Q: What are we starting from?

A: The target is a DUF4259 domain-containing protein from Moraxellaceae: MGAWGTGIFEDDTALDAMEEAMDSTVQDFLQQVLMTADDEEYLEYDRAHQIIIAGVILDYLLNGTVYEQNDETFAQWLDQQSRDSVDQFKPAVLAGLKVVLSDQSELNELWQENSMEYPNWRANVEGMIARLED

The binder is a 71-residue minibinder: SEEERRRRRLELEDDARFLVALMKRAVRKYLETAAEGDGAENIAERRKIARYFAGTLARYLAVLRELRELQ

Folding the sequences together gives this model.
Amino acid sequence: MGAWGTGIFEDDTALDAMEEAMDSTVQDFLQQVLMTADDEEYLEYDRAHQIIIAGVILDYLLNGTVYEQNDETFAQWLDQQSRDSVDQFKPAVLAGLKVVLSDQSELNELWQENSMEYPNWRANVEGMIARLED
Amino acid sequence: SEEERRRRRLELEDDARFLVALMKRAVRKYLETAAEGDGAENIAERRKIARYFAGTLARYLAVLRELRELQ
């Protein structure tokens, strides 16, 4: 089903990352995502979505931000997660989100092919960054 | 209005370019995974990529159909 909109969950790869998170704990998922994204010279499409989902999780657990999605299972999973030491991941997730919006990001490059919708997609990630920086 | 049709046509043309870029990526990833071998993990990954390609193609065909209707 590929990508069908600019929303964070309107991409099959984003939904795959969401399911990957639900198969573990929030701490294990965040650790796994950040362990491989730290020194990448080029950020691949799948990895970008994993970082975005990490941001969704942090924004919910730290700020209470609810992201629109069709899956009640994810909302229930989030409510069951321990918030212990989750804030320690914030600096690395913020750095990763900024890379998602950089010229080193495959996802950013692909969205630039859709010049009319690119600002909308970009704004969603920029909004996440802004909330996490607060 | 004619301005609304022109704006919609431009949106659909942007969508088409994006969907083509996604399809090209899917083909590249499929071929890369095939070159890595035919273990169970490789075959499962290629099947996932093929499903993403098929969904993206379906959206692309819908975009083309809508563009034809605007002519």
């Amino acid at each position: 089903m590929g990508a069908w909109g600019t929303g964070i969950f309107e991409d099959d790869t984003a939904l795959d990352a969401m399911e990957e998170a639900m198969d573990s704990t929030v701490q294990d998922f965040l650790q796994q995502v950040l362990m491989t994204a730290d020194d990448e010279e080029y950020l691949e499409y799948d990895r970008a979505h994993q970082i975005i989902i990490a941001g969704v999780i942090l924004d919910y657990l730290l700020n209470g931000t609810v992201y629109e999605q069709n899956d009640e299972t994810f909302a229930q999973w989030l409510d069951q997660q321990s918030r212990d030491s989750v804030d320690q991941f914030k600096p690395a997730v913020l750095a990763g989100l900024k890379v998602v919006l950089s010229d080193q990001s495959e996802l950013n490059e692909l969205w630039q092919e859709n010049s009319m919708e690119y600002p909308n997609w970009r704004a969603n990630v920029e909004g996440m960054i802004a909330r996490l920086e607060d | 209005s004619e301005e609304e049709r022109r704006r919609r046509r431009l949106e659909l043309e942007d969508d088409a370019r994006f969907l083509v870029a996604l399809m090209k990526r899917a083909v590249r990833k499929y071929l890369e995974t095939a070159a890595e071998g035919d273990g169970a993990e490789n075959i499962a990954e290629r099947r996932k990529i093929a499903r993403y390609f098929a969904g993206t193609l379906a959206r692309y065909l819908a975009v083309l159909r809508e563009l034809r209707e605007l002519q």

Every structure and outcome here is computed from models of the interface, not measured.

Q: How does the binder sit?

A: On its first helix, Phe18 rests against the target's Ala3, Leu110, Trp111 and Asn114, while Arg25, Arg28 and Lys29 pair with acidic target residues. On its second, Lys48 and Tyr52 meet the target's Asp16, and Arg59 reaches Ala3 and Trp4.

Q: In the first round, does Arg25→Tyr/Tyr52→Thr cost us any predicted binding?

A: Yes, a great deal. Arg25 bridges to the target's Asp46 and Glu106, and Tyr52 hydrogen-bonds to its Asp16. The variant has no reliable placement, and neither edit can be blamed alone.

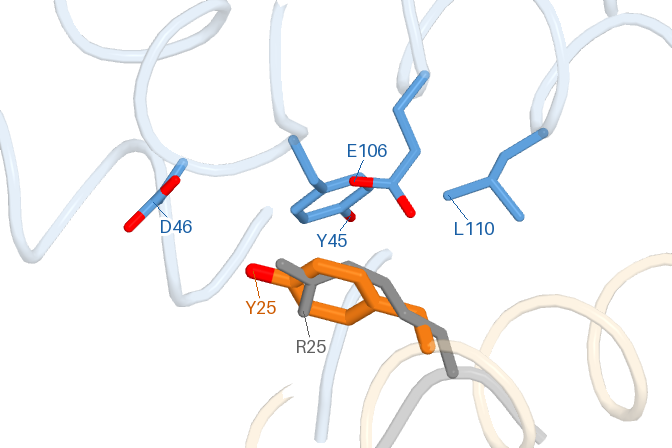
Arg25→Tyr near Tyr45, Asp46 and Glu106, with the old side chain gray, the new one orange and target residues blue. Only one of the repeated predictions is pictured each time, with dashes for its possible hydrogen bonds; the text follows the consensus of the predictions, so the two can differ.

Q: Would the Asp15→Met/Ala21→Phe variant be expected to bind less well than the running best?

A: Yes, far less well. Asp15 hydrogen-bonds to the target's Asn114, and Ala21 grazes its Leu110 and Glu113. Larger side chains might crowd this edge, but the modelled complex is too uncertain to tell.

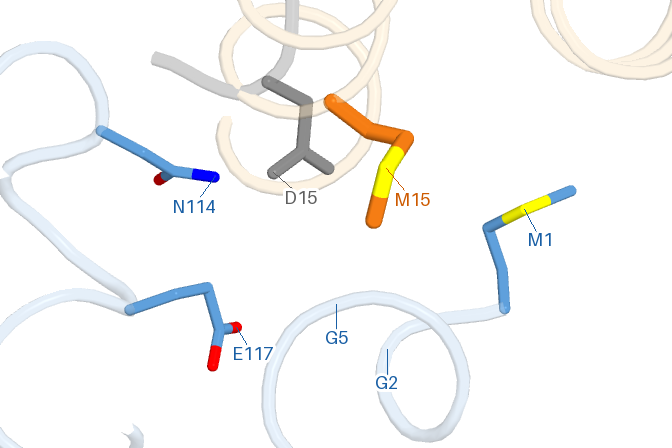
Asp15→Met near the target's Asn114 and Glu117.

Q: Would Arg28→Tyr/Arg59→Tyr leave the binder binding any differently?

A: Yes, much more weakly, by prediction. Tyrosine lacks the charge for Arg28's salt bridge to the target's Glu106, and may not reproduce Arg59's hydrogen bond to its Ala3 backbone. No trustworthy arrangement emerges.

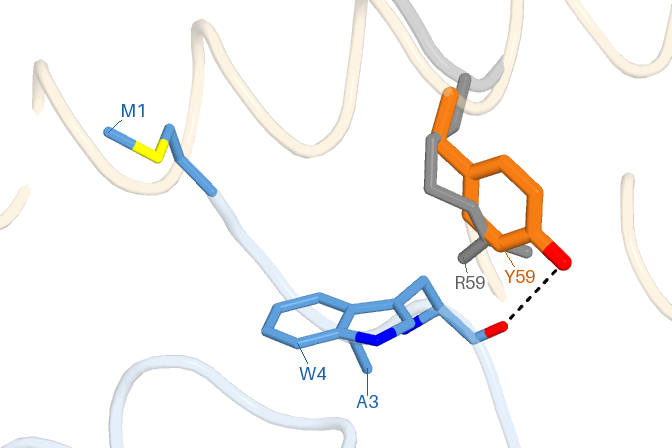
Arg59→Tyr beside the target's Met1, Ala3 and Trp4.

Q: Hypothetically, would Arg59→Asn alone make binding worse or better?

A: Neither, in the models, so it is not kept. The shorter asparagine only brushes the target's Met1 and Ala3, which suggests that the arginine's backbone hydrogen bond and contact with Trp4 are dispensable.

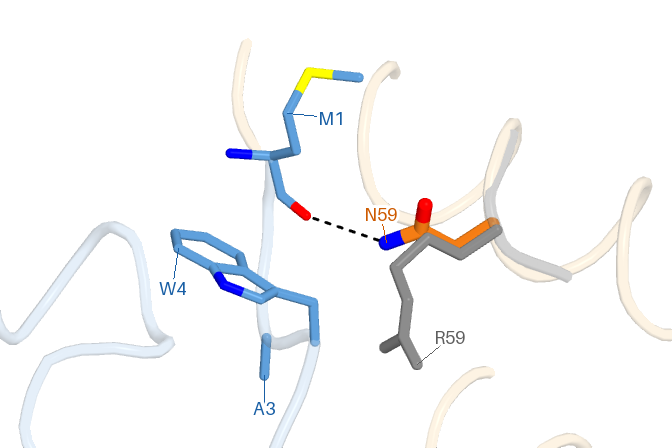
Arg59→Asn beside the target's Met1, Ala3 and Trp4.

Q: Does Phe18→Trp/Leu22→Glu cost us anything?

A: Yes, predicted binding falls sharply, and the binder's position becomes uncertain. Tryptophan may be too big for Phe18's site by the target's Leu110 and Trp111, or glutamate too polar to replace Leu22 against its Tyr45.

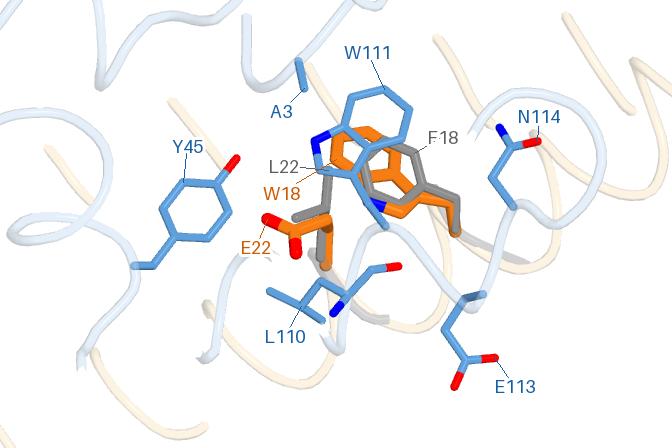
Phe18→Trp/Leu22→Glu laid onto the earlier design's pose, near the target's Tyr45, Leu110 and Trp111.

Q: Would the Leu10→Phe/Arg59→Lys variant bind less well?

A: Yes, it is predicted to, and it has no dependable pose. Leu10 only skims the target's Met116, and Arg59 has already tolerated asparagine, so the old contacts do not explain this.

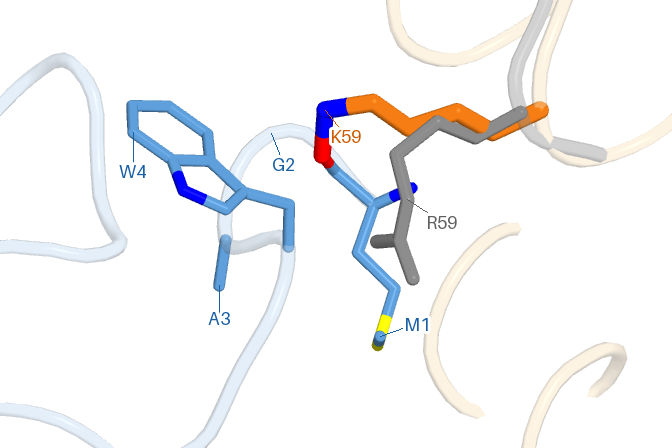
Arg59→Lys near the target's Ala3 and Trp4.

Q: Would Arg7→Lys/Leu22→Ile/Arg28→Met change binding?

A: Yes, the models make it much weaker and cannot place the binder reliably. Arg7 hardly reaches the target, but isoleucine reshapes the contact with its Tyr45, and methionine cannot form a salt bridge with its Glu106. The effects cannot be separated.

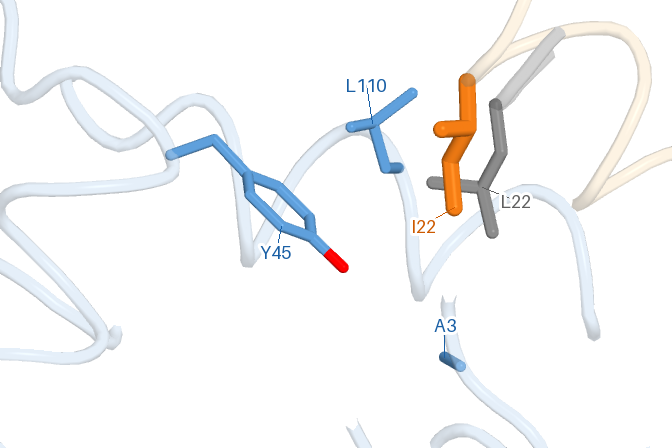
Leu22→Ile near the target's Ala3, Tyr45 and Leu110.

Q: Would Asp14→Ser/Arg17→Lys/Arg25→Tyr make binding worse or better?

A: Better, by prediction, and this becomes the running best. Ser14 keeps the hydrogen bond to the target's Ser115 but not the one to its Met116 backbone, and Lys17, like the arginine, just brushes Glu113. Tyr25 gives up the salt bridges and lies against Tyr45, Glu106 and Leu110, where a ring plausibly suits the partly nonpolar surface.

Elsewhere, the binder's Ala21 settles against Glu113, its Tyr52 presses closer to Asp16, and its Glu11 leaves Met116. No single edit can claim the gain.

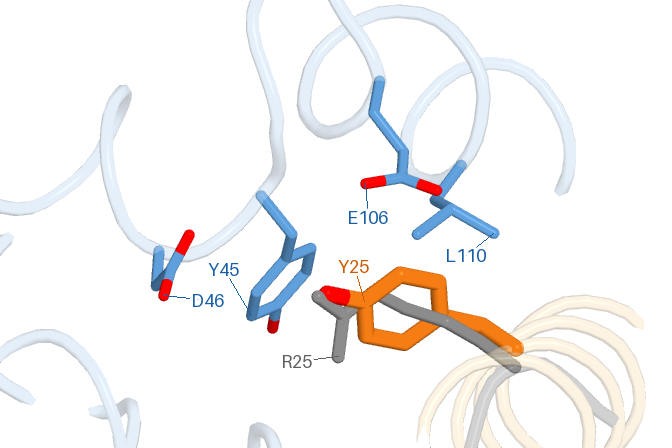
Arg25→Tyr among the target's Tyr45, Asp46, Glu106 and Leu110.

Q: Does Leu10→Met/Tyr52→Thr cost us anything?

A: Yes, much of the predicted binding, with no credible pose left. Leu10 is peripheral, whereas Tyr52 lies against the target's Asp12 and Asp16. Threonine at 52 now features in two setbacks, though never alone.

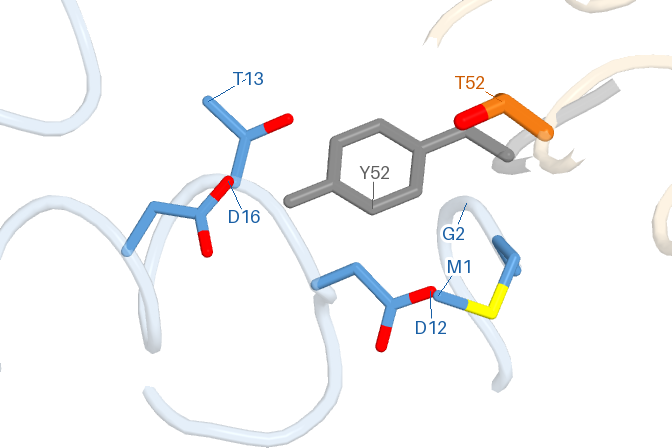
Tyr52→Thr near the target's Asp12, Thr13 and Asp16.

Q: Would the Glu11→Ser/Ser14→Thr/Ala21→Leu variant bind less well?

A: Yes, far less well in the models, which leave its placement unresolved. Removing Glu11's charge near the target's Glu117 ought to be harmless. Added bulk at Ser14, by the target's Ser115, or at Ala21, against its Glu113, seems a likelier cause.

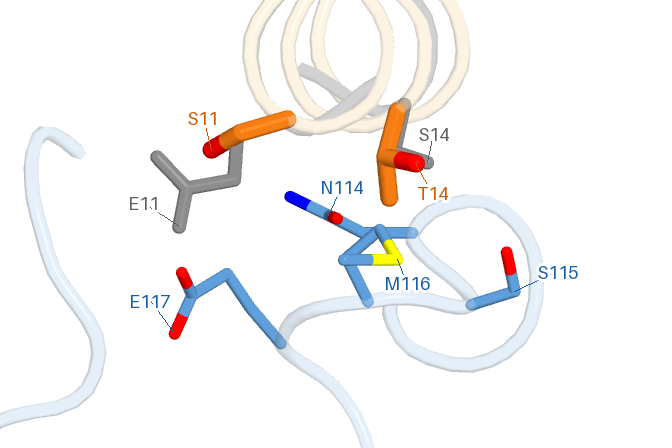
Glu11→Ser/Ser14→Thr laid onto the earlier design's pose, beside the target's Asn114, Ser115, Met116 and Glu117.

Q: Would Asp15→Ala leave it binding any differently?

A: Yes, more strongly by prediction, so it joins the running best. Alanine only grazes the target's Asn114, where aspartate makes a hydrogen bond. Shedding a negative charge near the target's Glu117 may outweigh that loss, and alanine favors a helix. Methionine also removed the charge, but it is larger and came with Ala21→Phe.

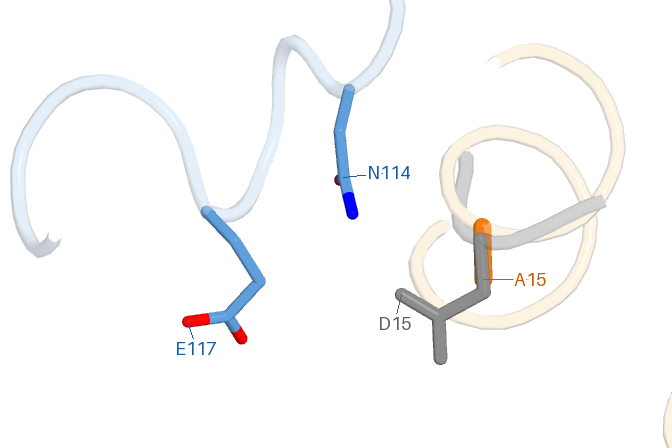
Asp15→Ala near the target's Asn114 and Glu117.

Q: Would Thr56→Ser make binding worse or better?

A: Much worse, the models say. Threonine lightly touches the target's Gly2. Serine gains a hydrogen bond to its Met1 backbone, but the binder's Ser14 loses the one to Ser115. The binder may shift, though these contacts hardly explain so large a drop.

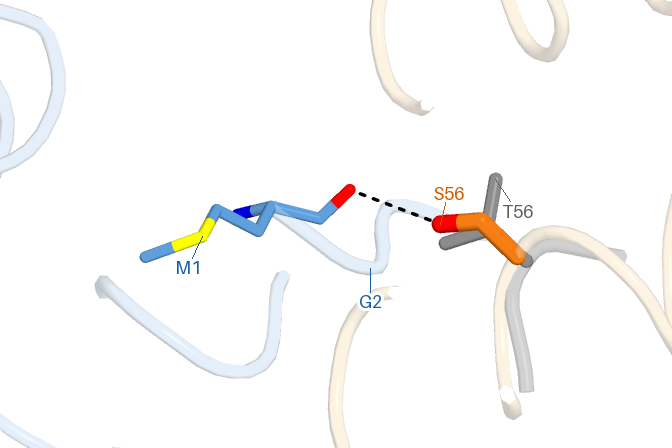
Thr56→Ser beside the target's Met1 and Gly2.

Q: Does Glu41→Ala/Tyr52→Phe cost us anything?

A: No, it gains predicted binding and becomes the running best. Tyr52 lies against the target's Met1, Asp12 and Asp16, hydrogen-bonding to the last, while Phe52 meets Gly2 and Tyr45 instead. The binder's Lys48 loses its salt bridge to Asp16, and its Tyr25 leaves Met1.

Without the hydroxyl, the ring may prefer this less polar spot. Position 41 makes no lasting contact either way, but removing a negative charge could also help against an acidic target.

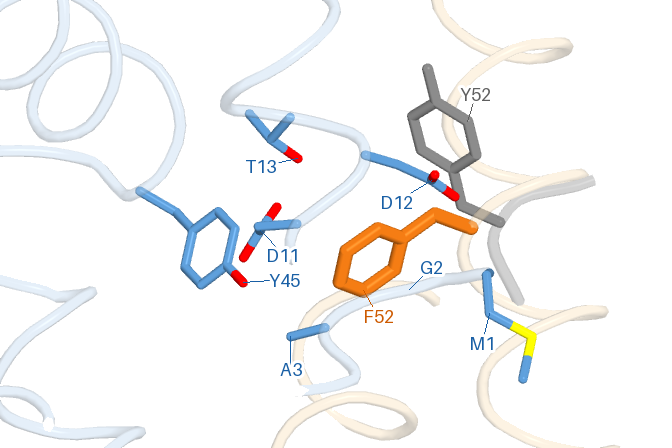
Tyr52→Phe among the target's Met1, Gly2, Asp12 and Tyr45.

Q: Would the Phe52→Thr variant bind less well?

A: Yes, far less well by prediction. Threonine meets the target's Met1 rather than Gly2 and Tyr45, and the binder's Leu22 comes away from Leu110. Lys48 regains its salt bridge to the target's Asp16, and Arg59 its hydrogen bond to the Ala3 backbone, without making up the loss. This isolated edit suggests that the ring's bulk matters.

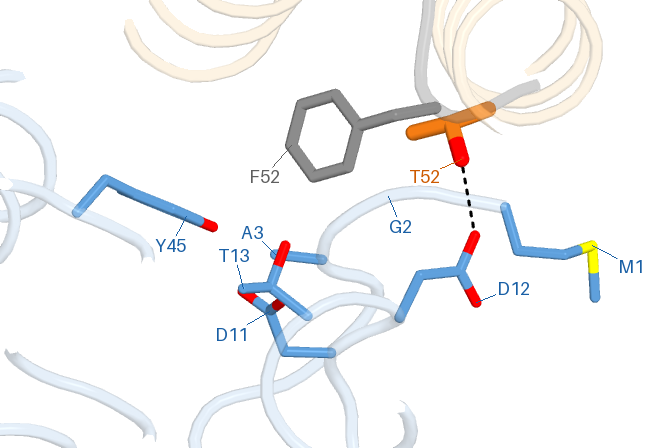
Phe52→Thr near the target's Met1, Gly2 and Tyr45.

Q: Would Phe18→Met/Arg28→Lys change binding?

A: Yes, it is expected to be much weaker, and no convincing complex forms. Flexible methionine may fill Phe18's site by the target's Leu110 and Trp111 poorly, or lysine may pair less well with its Glu106.

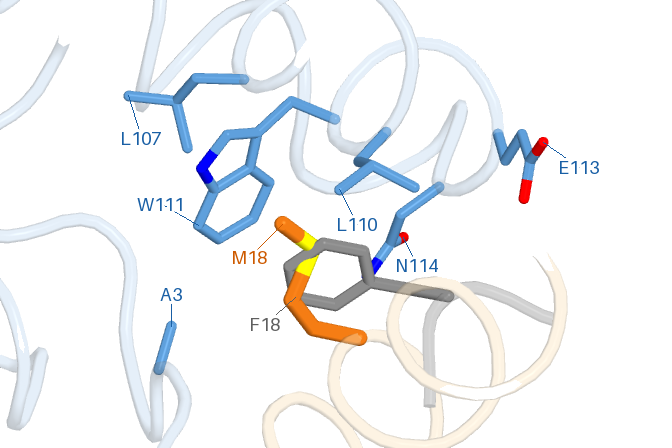
Phe18→Met near the target's Ala3, Leu110, Trp111 and Asn114.

Q: Would Ala50→Ser make binding worse or better?

A: Neither, by prediction, and it is not kept. On the binder's second helix, neither side chain stays in contact with the target, so the hydroxyl has no evident partner there.

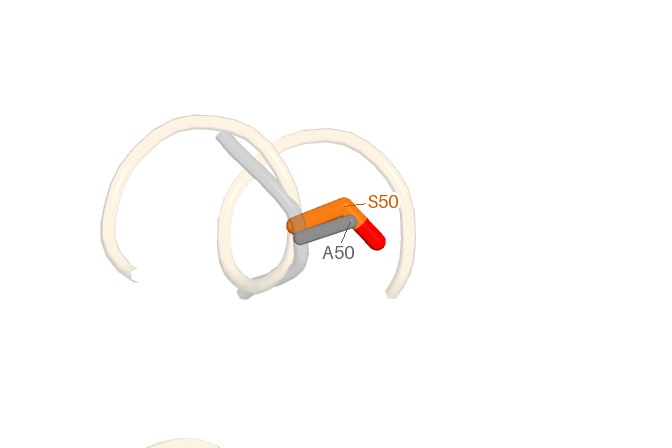
Ala50→Ser, with no target residue close enough to draw.

Q: Does Leu19→Phe/Arg68→Glu cost us anything?

A: No, modelled binding holds, and the running best stands. Neither original residue engages the target steadily. Phe19 just reaches its Ala3 and Glu68 stays clear, so the interface probably changes little.

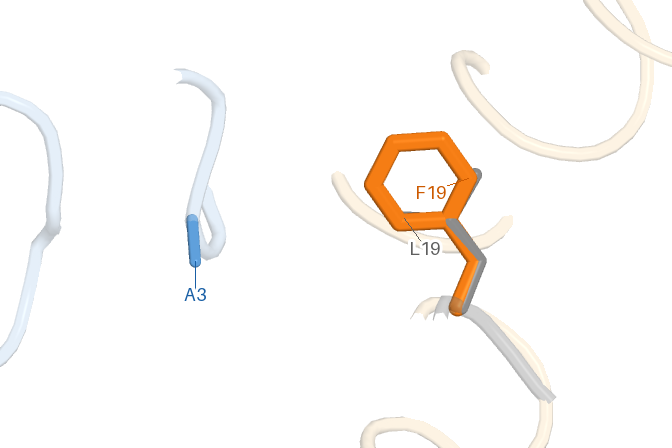
Leu19→Phe near the target's Ala3.

Q: Would the Phe52→Thr/Ala58→Glu variant bind less well?

A: Yes, far less well in the models. Thr52 only skims the target's Met1 and Gly2, and position 58 has no stable contact before or after. Again the binder's Lys48 regains Asp16 while its Leu22 loses Leu110, echoing Phe52→Thr alone.

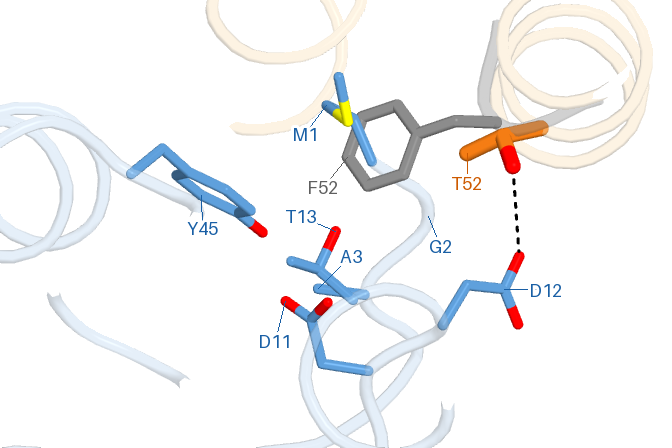
Phe52→Thr near the target's Met1, Gly2 and Tyr45.

Q: Which design is best overall?

A: The one carrying Asp14→Ser/Asp15→Ala/Arg17→Lys/Arg25→Tyr/Glu41→Ala/Tyr52→Phe. It is predicted to bind far better than the start, with a confidently modelled interface: SEEERRRRRLELESAAKFLVALMKYAVRKYLETAAEGDGAANIAERRKIARFFAGTLARYLAVLRELRELQ

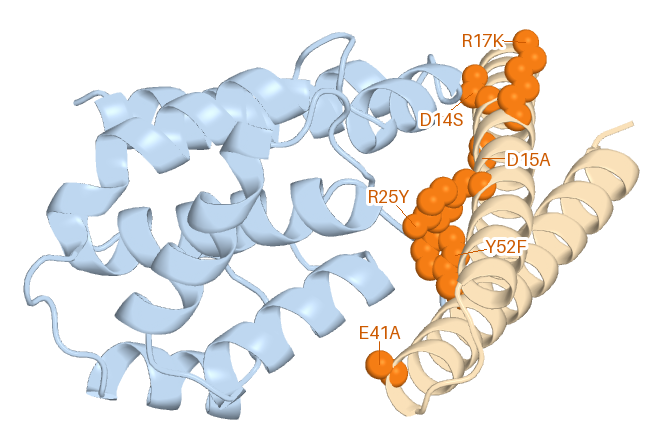
The final complex, with the target pale blue, the binder pale orange and side chains that differ from the start as orange spheres.

Q: What does this target want from a binder?

A: The predictions favor a nonpolar and aromatic center: the binder's Phe18 against the target's Ala3, Leu110 and Trp111, Leu22 and Tyr25 against Tyr45 and Leu110, and Phe52 against Gly2 and Tyr45. Around it, they favor small binder residues, with Ser14 hydrogen-bonding to the target's Ser115, Ala15 beside Asn114 and Ala21 against Glu113. The binder's Arg28 and Lys29 supply positive charge for the target's Glu106 and Glu44, while Arg59 looks less important.

The clearest things to avoid are threonine at binder position 52, serine at 56 and aspartate at 15. Replacing Phe18, Leu22 or Arg28, or enlarging Ala21, also looks risky, though those edits only come in combinations. An extra hydrogen bond or salt bridge does not by itself improve predicted binding here, and the fit of the side chains appears to matter more.